User: The target is a bacterial EthD domain-containing protein.

Target sequence: MNLIVLYPQPENVEKFESDYSTHKKLLHDKMNIPMDQKPYTITKFLSGPNGKPQYFQMFTMPFNSAEELEKALSSPAMQEVAADANRISSGGAPTILIGKSS

Starting nanobody, with both chains numbered sequentially: QVQLQESGGGLVQPGGSLRLSCIASGRTSSIYSIGWFRQVPGKERTFVSGIRWSGGNTYYVNSVKGRFTISRDRAKNTVYLQMNSLKPEDTAVYYCAASTRTRLFGYWGQGTQVTVSS

Computed backbone of the complex, before any changes:
């Protein structure tokens, strides 16, 4: 099971990258992830034949089960992480998706 | 679509109390959580407190723990922020915002002013 967060194109890429670095530290703190571990991937979308894509960046974090994902998503501290994700996303509110890899 | 309307702001002395309300309308069944944010002129909005719509899990930033209480009345589609022991540092425009299952805090109210001064 994958938790996916999509960020629209930011107003300023350099500011977003700086803010996202701080956001990752907050994520590690609130989800009790050691700073030397990254149990997630970050994908930056490239321009295609039609120019810039709708989204700038995708965050993907796998979970062992739907139950573990829901437990993490429901935690009280995750509310602060969600608020910070919104704060840094100058291009608009981030989209959150839940998916299953095959 | 979700619409939000804040009320309950005003002028209060240090040590006083206020209760803010946030009334949700529209597609309220899509609401996942509601949070309170505040903004001082010239600064970014900051998260204050949040509540899960289902289950009622609450969260508070450290600067308001023990002084502020968030609650909800699902029958009235309303979230409350009880603010006690108010300090001048709590002076701001207070906003409520809603997350849905696909948008992180994508819907916002217009704000209500809270002023704490002697």
């Amino acid at each position: 099971m994958n938790l996916i967060v999509l960020y629209p194109q930011p107003e300023n890429v350099e500011k977003f990258e700086s803010d996202y670095s701080t956001h990752k530290k907050l994520l590690h703190d609130k989800m009790n992830i050691p700073m030397d571990q990254k149990p997630y991937t970050i994908t930056k979308f490239l321009s295609g034949p039609n120019g810039k894509p709708q989204y700038f960046q995708m965050f993907t974090m796998p979970f062992n089960s739907a139950e573990e994902l829901e437990k993490a998503l429901s935690s009280p501290a995750m509310q602060e992480v969600a608020a910070d994700a919104n704060r840094i996303s100058s291009g608009g509110a981030p989209t959150i998706l839940i998916g299953k890899s095959s | 679509q979700v619409q939000l309307q804040e009320s309950g702001g005003g002028l209060v002395q240090p040590g006083g109390s206020l209760r803010l309300s946030c009334i949700a309308s529209g597609r309220t069944s899509s609401i996942y959580s509601i949070g309170w944010f505040r903004q001082v002129p010239g600064k970014e909005r900051t998260f204050v407190s949040g509540i899960r719509w289902s289950g009622g899990n609450t969260y508070y930033v450290n600067s308001v723990k023990g002084r502020f209480t968030i609650s909800r009345d699902r029958a009235k589609n309303t979230v409350y922020l009880q603010m006690n022991s108010l300090k001048p540092e709590d002076t701001a425009v207070y906003y409520c915002a809603a997350s849905t299952r696909t948008r992180l805090f994508g819907y916002w109210g217009q704000g209500t002013q809270v002023t704490v001064s002697s």

Model: Every structure and every effect on binding described here is predicted by computation, not measured.

User: The first candidate carries Tyr59Gly, in the nanobody's CDR2. What happens?

Model: It is predicted to weaken binding greatly relative to the starting design, our initial reference. Tyr59 hydrogen-bonds to the target's Lys30 and Glu80 and rests against Pro76, Ala77, Gln79 and Glu80. Glycine has no side chain to do either, and no reliable binding mode emerges.

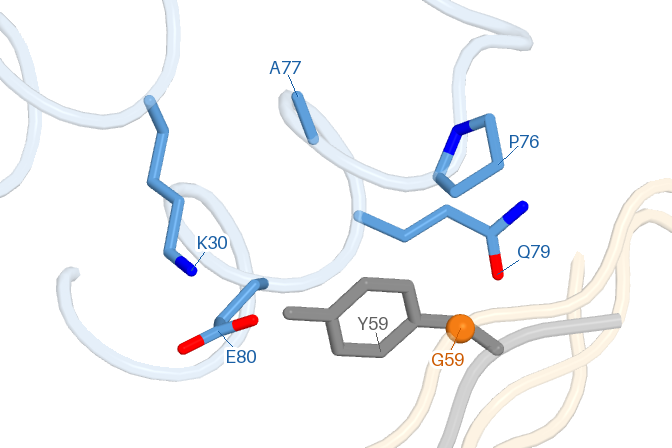
Tyr59Gly near the target's Lys30, Pro76, Ala77, Gln79 and Glu80, with the old side chain gray, the new one orange and target residues blue. Only one of the repeated predictions is pictured each time, with dashes for its possible hydrogen bonds; the text follows the consensus of the predictions, so the two can differ.

User: What about Tyr32Ser, in CDR1?

Model: The mutation is predicted to be neutral, so the reference stays. Tyr32 only grazes the target's Glu70, Leu73 and Ser74, and the shorter serine makes no lasting contact. There seems little to lose here in this design.

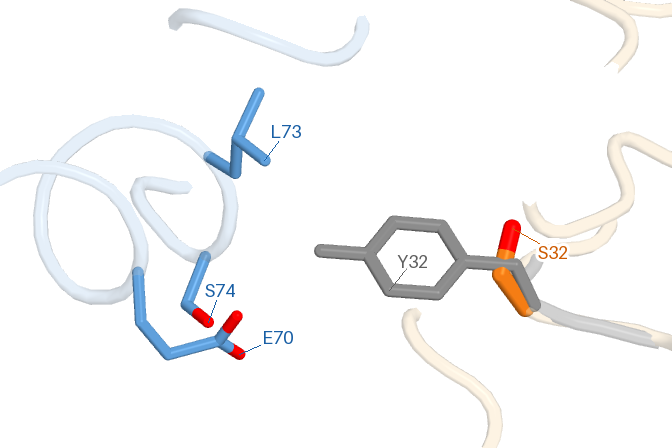
Tyr32Ser beside the target's Glu70, Leu73 and Ser74.

User: And Tyr59Asp?

Model: It is computed to be highly unfavorable, with no dependable placement on the target. Aspartate lacks the ring that lies against the target's Pro76 and Gln79, and its negative charge may be unwelcome near Glu80.

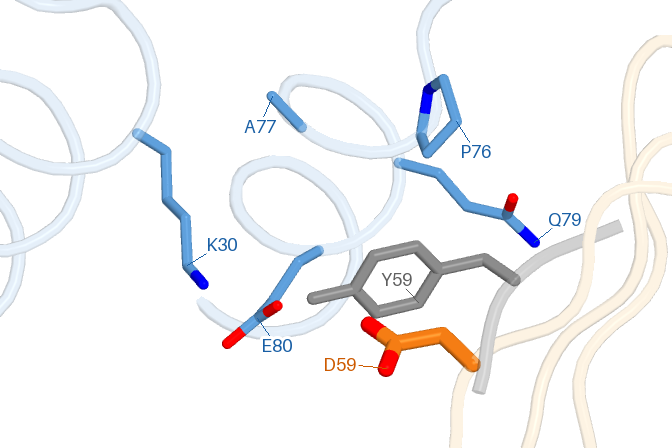
Tyr59Asp with the target's Lys30, Pro76, Ala77, Gln79 and Glu80.

User: How does Phe105Pro, in CDR3, fare?

Model: This candidate is far inferior by the score. Phe105 covers the target's helical Ala82, Ala83 and Asn86, and its backbone hydrogen-bonds to Asn86. Proline removes the aromatic ring and constrains the backbone, either of which could explain why the complex becomes uncertain.

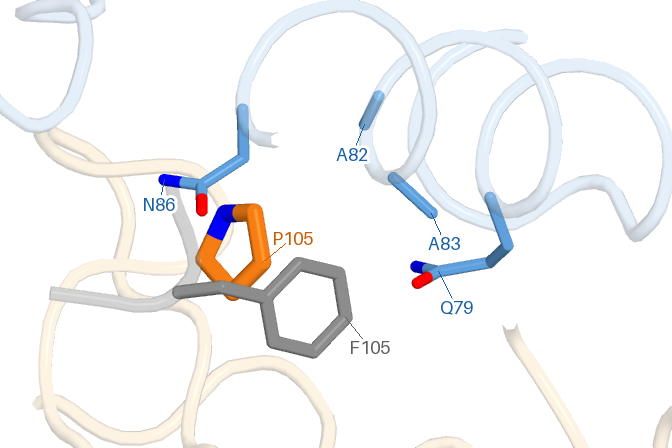
Phe105Pro against the target's Gln79, Ala82, Ala83 and Asn86.

User: What does Thr58Gln do in CDR2?

Model: Predicted binding is essentially unchanged. Threonine and glutamine both just brush the target's Pro76 and Gln79, so the longer polar side chain finds no new partner.

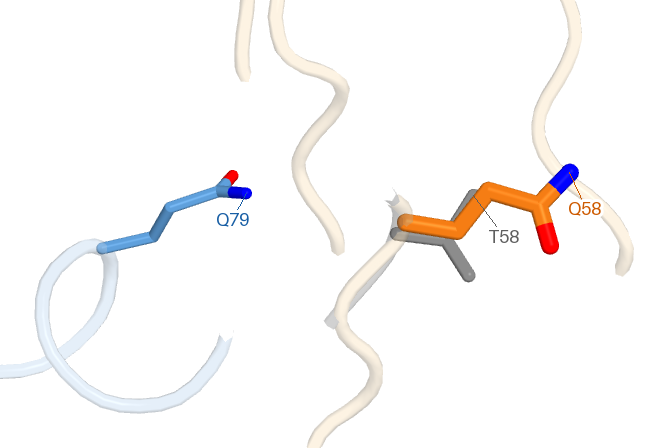
Thr58Gln near the target's Gln79.

User: Next is Asn57Tyr + Arg103Val, in CDR2 and CDR3.

Model: The pair is predicted to be neutral and is not kept. Asn57 hydrogen-bonds to the backbone of the target's Ser74 and, through its own backbone, to Gln79, whereas tyrosine merely skims both. Arg103 hydrogen-bonds to the target's Thr95, while valine lightly touches Ala93, Pro94 and Ile96. These bonds appear dispensable here, though the mutations could offset each other.

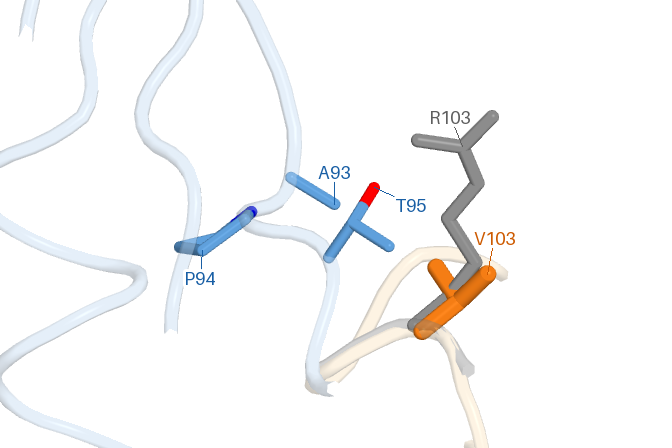
Arg103Val, from this pair, beside the target's Ala93, Pro94 and Thr95.

User: What comes of Leu104Pro, in CDR3?

Model: It is predicted to be severely deleterious, leaving no convincing complex. Leu104 nestles among the target's Ala82, Pro94 and Ile96, and its backbone hydrogen-bonds to Asn86 and to the backbone of Pro94. Proline has less reach and no amide hydrogen to donate, so it probably disrupts both packing and backbone pairing.

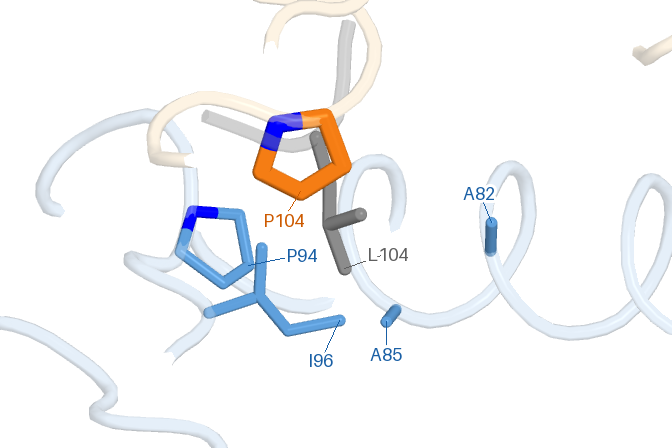
Leu104Pro laid onto the earlier design's pose, with the target's Ala82, Ala85, Pro94 and Ile96.

User: And Tyr59Arg?

Model: Arginine is predicted to diminish binding sharply, and its position on the target is unresolved. It could in principle pair with the target's Glu80, but it would also bring a positive charge near Lys30. With glycine and aspartate faring similarly, this reference seems to depend on the tyrosine's contacts.

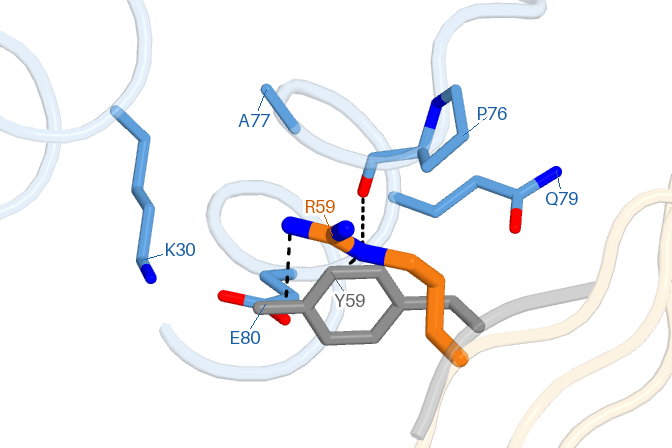
Tyr59Arg among the target's Lys30, Pro76, Ala77, Gln79 and Glu80.

User: How about Arg52Thr + Leu104Ile, in CDR2 and CDR3?

Model: Together they are predicted to strengthen binding, and this candidate becomes the reference. Arg52 lies against the target's Ser74 and hydrogen-bonds to its backbone, while threonine only grazes Ser74 and Gln79. Ile104 keeps leucine's packing and backbone bonds and also reaches Val5, on a target strand.

Elsewhere, the nanobody's Tyr32 now hydrogen-bonds to the target's Glu70 and Ser74 backbone and leans on Leu73. The salt bridge from framework Glu44 to the target's Lys15 disappears, as does Tyr59's bond to Lys30. Isoleucine may fit the hydrophobic patch better, or the smaller threonine may let CDR1 approach, but neither mutation can be credited alone.

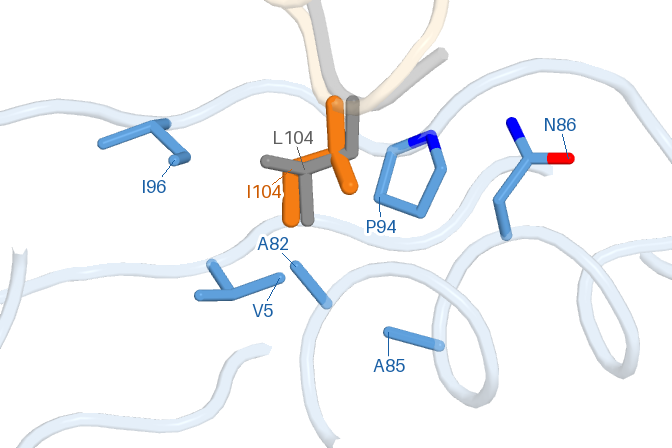
Leu104Ile, from this pair, with the target's Val5, Ala82, Ala85, Asn86, Pro94 and Ile96.

User: What is the effect of Gly106Ala, in CDR3?

Model: It is computed to be favorable and joins the reference. Either residue makes only slight contact with the target's Ala93, so direct contacts do not explain the gain. Alanine may steady the loop by limiting its flexibility. The nanobody's Glu44 and Tyr59 regain the target's Lys15 and Lys30, respectively, while Tyr32 lets go of Glu70 and Leu73.

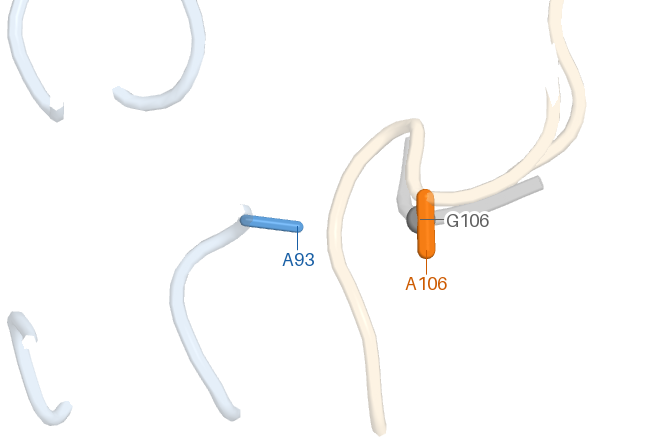
Gly106Ala next to the target's Ala93.

User: What does Tyr59Gly do on this reference?

Model: Here it is predicted to boost binding, and it is carried forward. Tyrosine's hydrogen bonds and packing vanish, leaving glycine in faint contact with the target's Pro76 and Gln79. The nanobody also loses Ile51's backbone bond to Gln79 and Asn57's bond to the Ser74 backbone. In exchange, Tyr32 recovers the target's Glu70 and Leu73, and Thr52 settles against Ser74.

The same mutation is highly unfavorable in the starting design. Perhaps the changes at 52, 104 and 106 secure the nanobody well enough that removing the ring lets it shift toward Glu70 and Leu73.

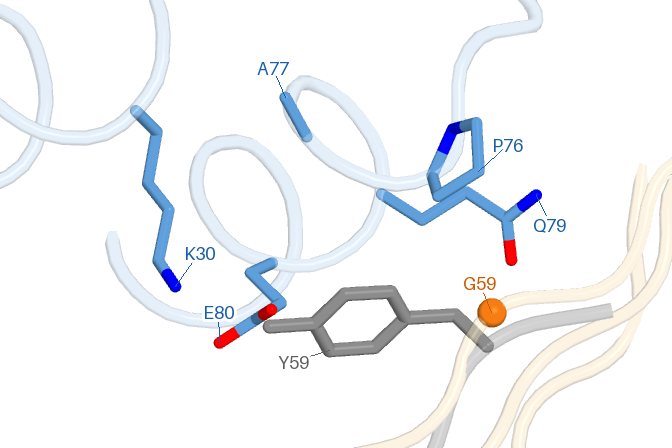
Tyr59Gly in the updated design, near the target's Lys30, Pro76, Ala77, Gln79 and Glu80.

User: And Tyr32Ser + Arg103Asn?

Model: That combination is far inferior by the score, so the reference stands. Serine gives up Tyr32's hydrogen bond to the target's Glu70 and its contact with Leu73. Arg103 now only skims the target from Ala93 to Ile96, and asparagine does likewise from Pro94 onward. Tyr32 may matter more now that it is engaged, but the mutation at 103 could also be responsible.

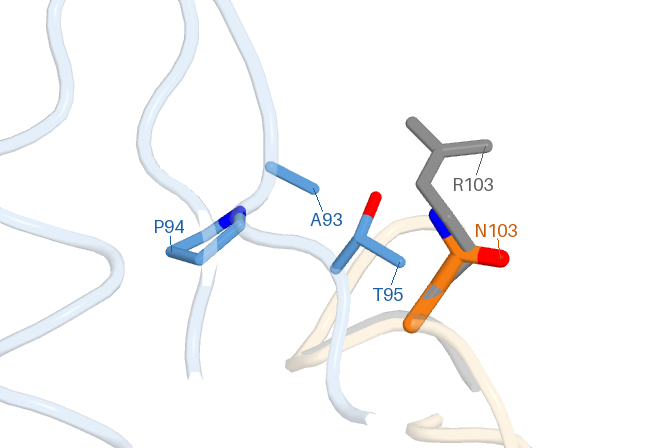
Arg103Asn, from this pair, beside the target's Ala93, Pro94 and Thr95.

User: What happens with Phe105Met?

Model: Methionine is predicted to weaken binding greatly, and no trustworthy arrangement is found. It is hydrophobic and, unlike proline, leaves the backbone free to bond with the target's Asn86. That suggests the broad, rigid ring itself matters for covering the small side chains of Ala82 and Ala83.

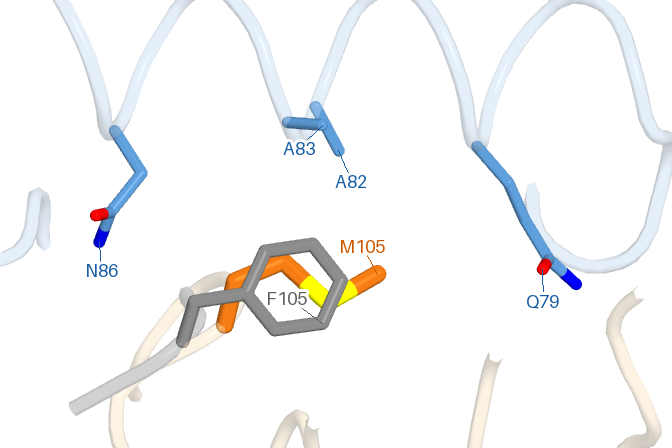
Phe105Met against the target's Gln79, Ala82, Ala83 and Asn86.

User: How does Arg103His compare?

Model: It is level with the reference by the score and is not adopted. Histidine hydrogen-bonds to the target's Thr95, where arginine has only glancing contacts. Neither that bond nor a full positive charge appears decisive.

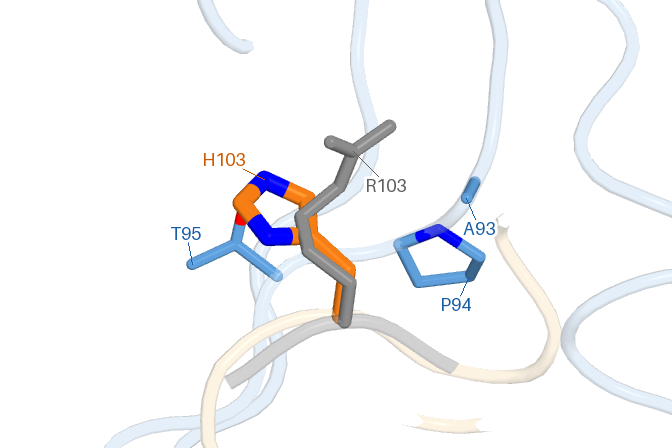
Arg103His near the target's Ala93, Pro94 and Thr95.

User: What about Ala106Trp?

Model: The mutation is computed to be strongly unfavorable, with no well-defined complex. Ala106 sits at the edge of the target's loop residue Ala93. The bulky indole may crowd that loop or distort the neighboring CDR3 residues that grip the target.

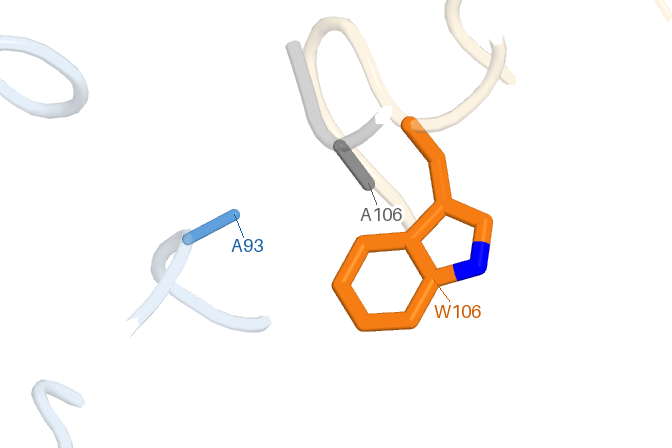
Ala106Trp next to the target's Ala93.

User: And Arg103Val by itself?

Model: It is predicted to be highly deleterious, and the binding mode becomes unclear. Arginine's light contacts with the target's Ala93 to Ile96 do not account for this. Branched valine may disturb the CDR3 backbone, but it is tolerated alongside Asn57Tyr in the starting design, so any such effect depends on context.

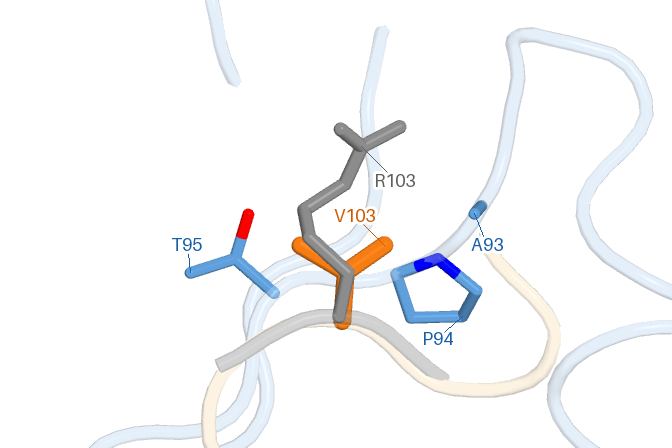
Arg103Val laid onto the earlier design's pose, with the target's Ala93, Pro94 and Thr95.

User: What does Thr58Ile do?

Model: It is predicted to be neutral, leaving the reference as it is. Isoleucine, like threonine and glutamine, only brushes the target's Pro76 and Gln79. This side chain seems peripheral whether it is polar or hydrophobic.

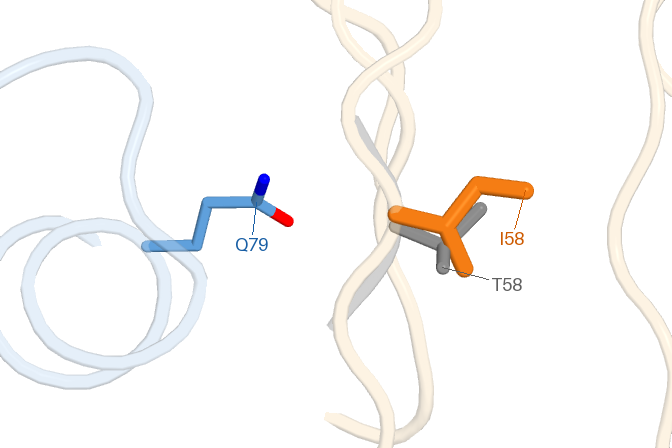
Thr58Ile near the target's Gln79.

User: Which design is best overall?

Model: The one carrying Arg52Thr + Tyr59Gly + Leu104Ile + Gly106Ala. It is far superior to the start by the score, and its interface is predicted with confidence.

Final sequence: QVQLQESGGGLVQPGGSLRLSCIASGRTSSIYSIGWFRQVPGKERTFVSGITWSGGNTGYVNSVKGRFTISRDRAKNTVYLQMNSLKPEDTAVYYCAASTRTRIFAYWGQGTQVTVSS

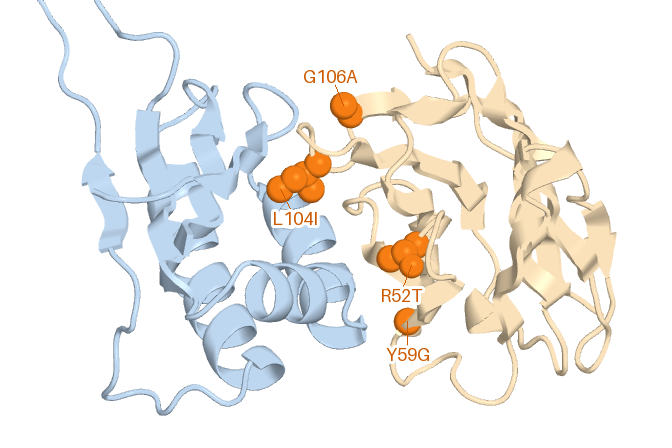
The whole final complex, with the target pale blue, the nanobody pale orange and the side chains that differ from the start as orange spheres.

User: What does this target want from a binder?

Model: The predictions favor a CDR3 that combines backbone pairing with hydrophobic packing. The nanobody's Thr102 and Ile104 pair with the backbone of the target's Ile96 and Pro94, and the backbones of Ile104 and Phe105 bond to Asn86. Position 104 suits a branched aliphatic side chain against the target's Ala82, Pro94 and Ile96, while 105 favors phenylalanine over Ala82 and Ala83. Small alanine suits 106, and arginine or histidine serves at 103.

Around this core, the nanobody's Tyr32 holds the target's Glu70 and Leu73, Thr52 meets Ser74, and the backbone of Asn57 bonds to Gln79. In the framework, which no candidate varies, Phe37 and Phe47 cover the target's Ala83, Phe47 also meets Gln79 and Glu80, and Glu44 forms a salt bridge with Arg87. Position 58 tolerates both replacements tried. Position 59 favors tyrosine in the starting design, but glycine once 52, 104 and 106 have changed.

The predictions argue against proline at 104 or 105, methionine at 105, tryptophan at 106, and aspartate or arginine at 59 in the starting design. In the final design, they also disfavor valine at 103 and Tyr32Ser + Arg103Asn. A mutation's predicted effect in one design may not carry over to another.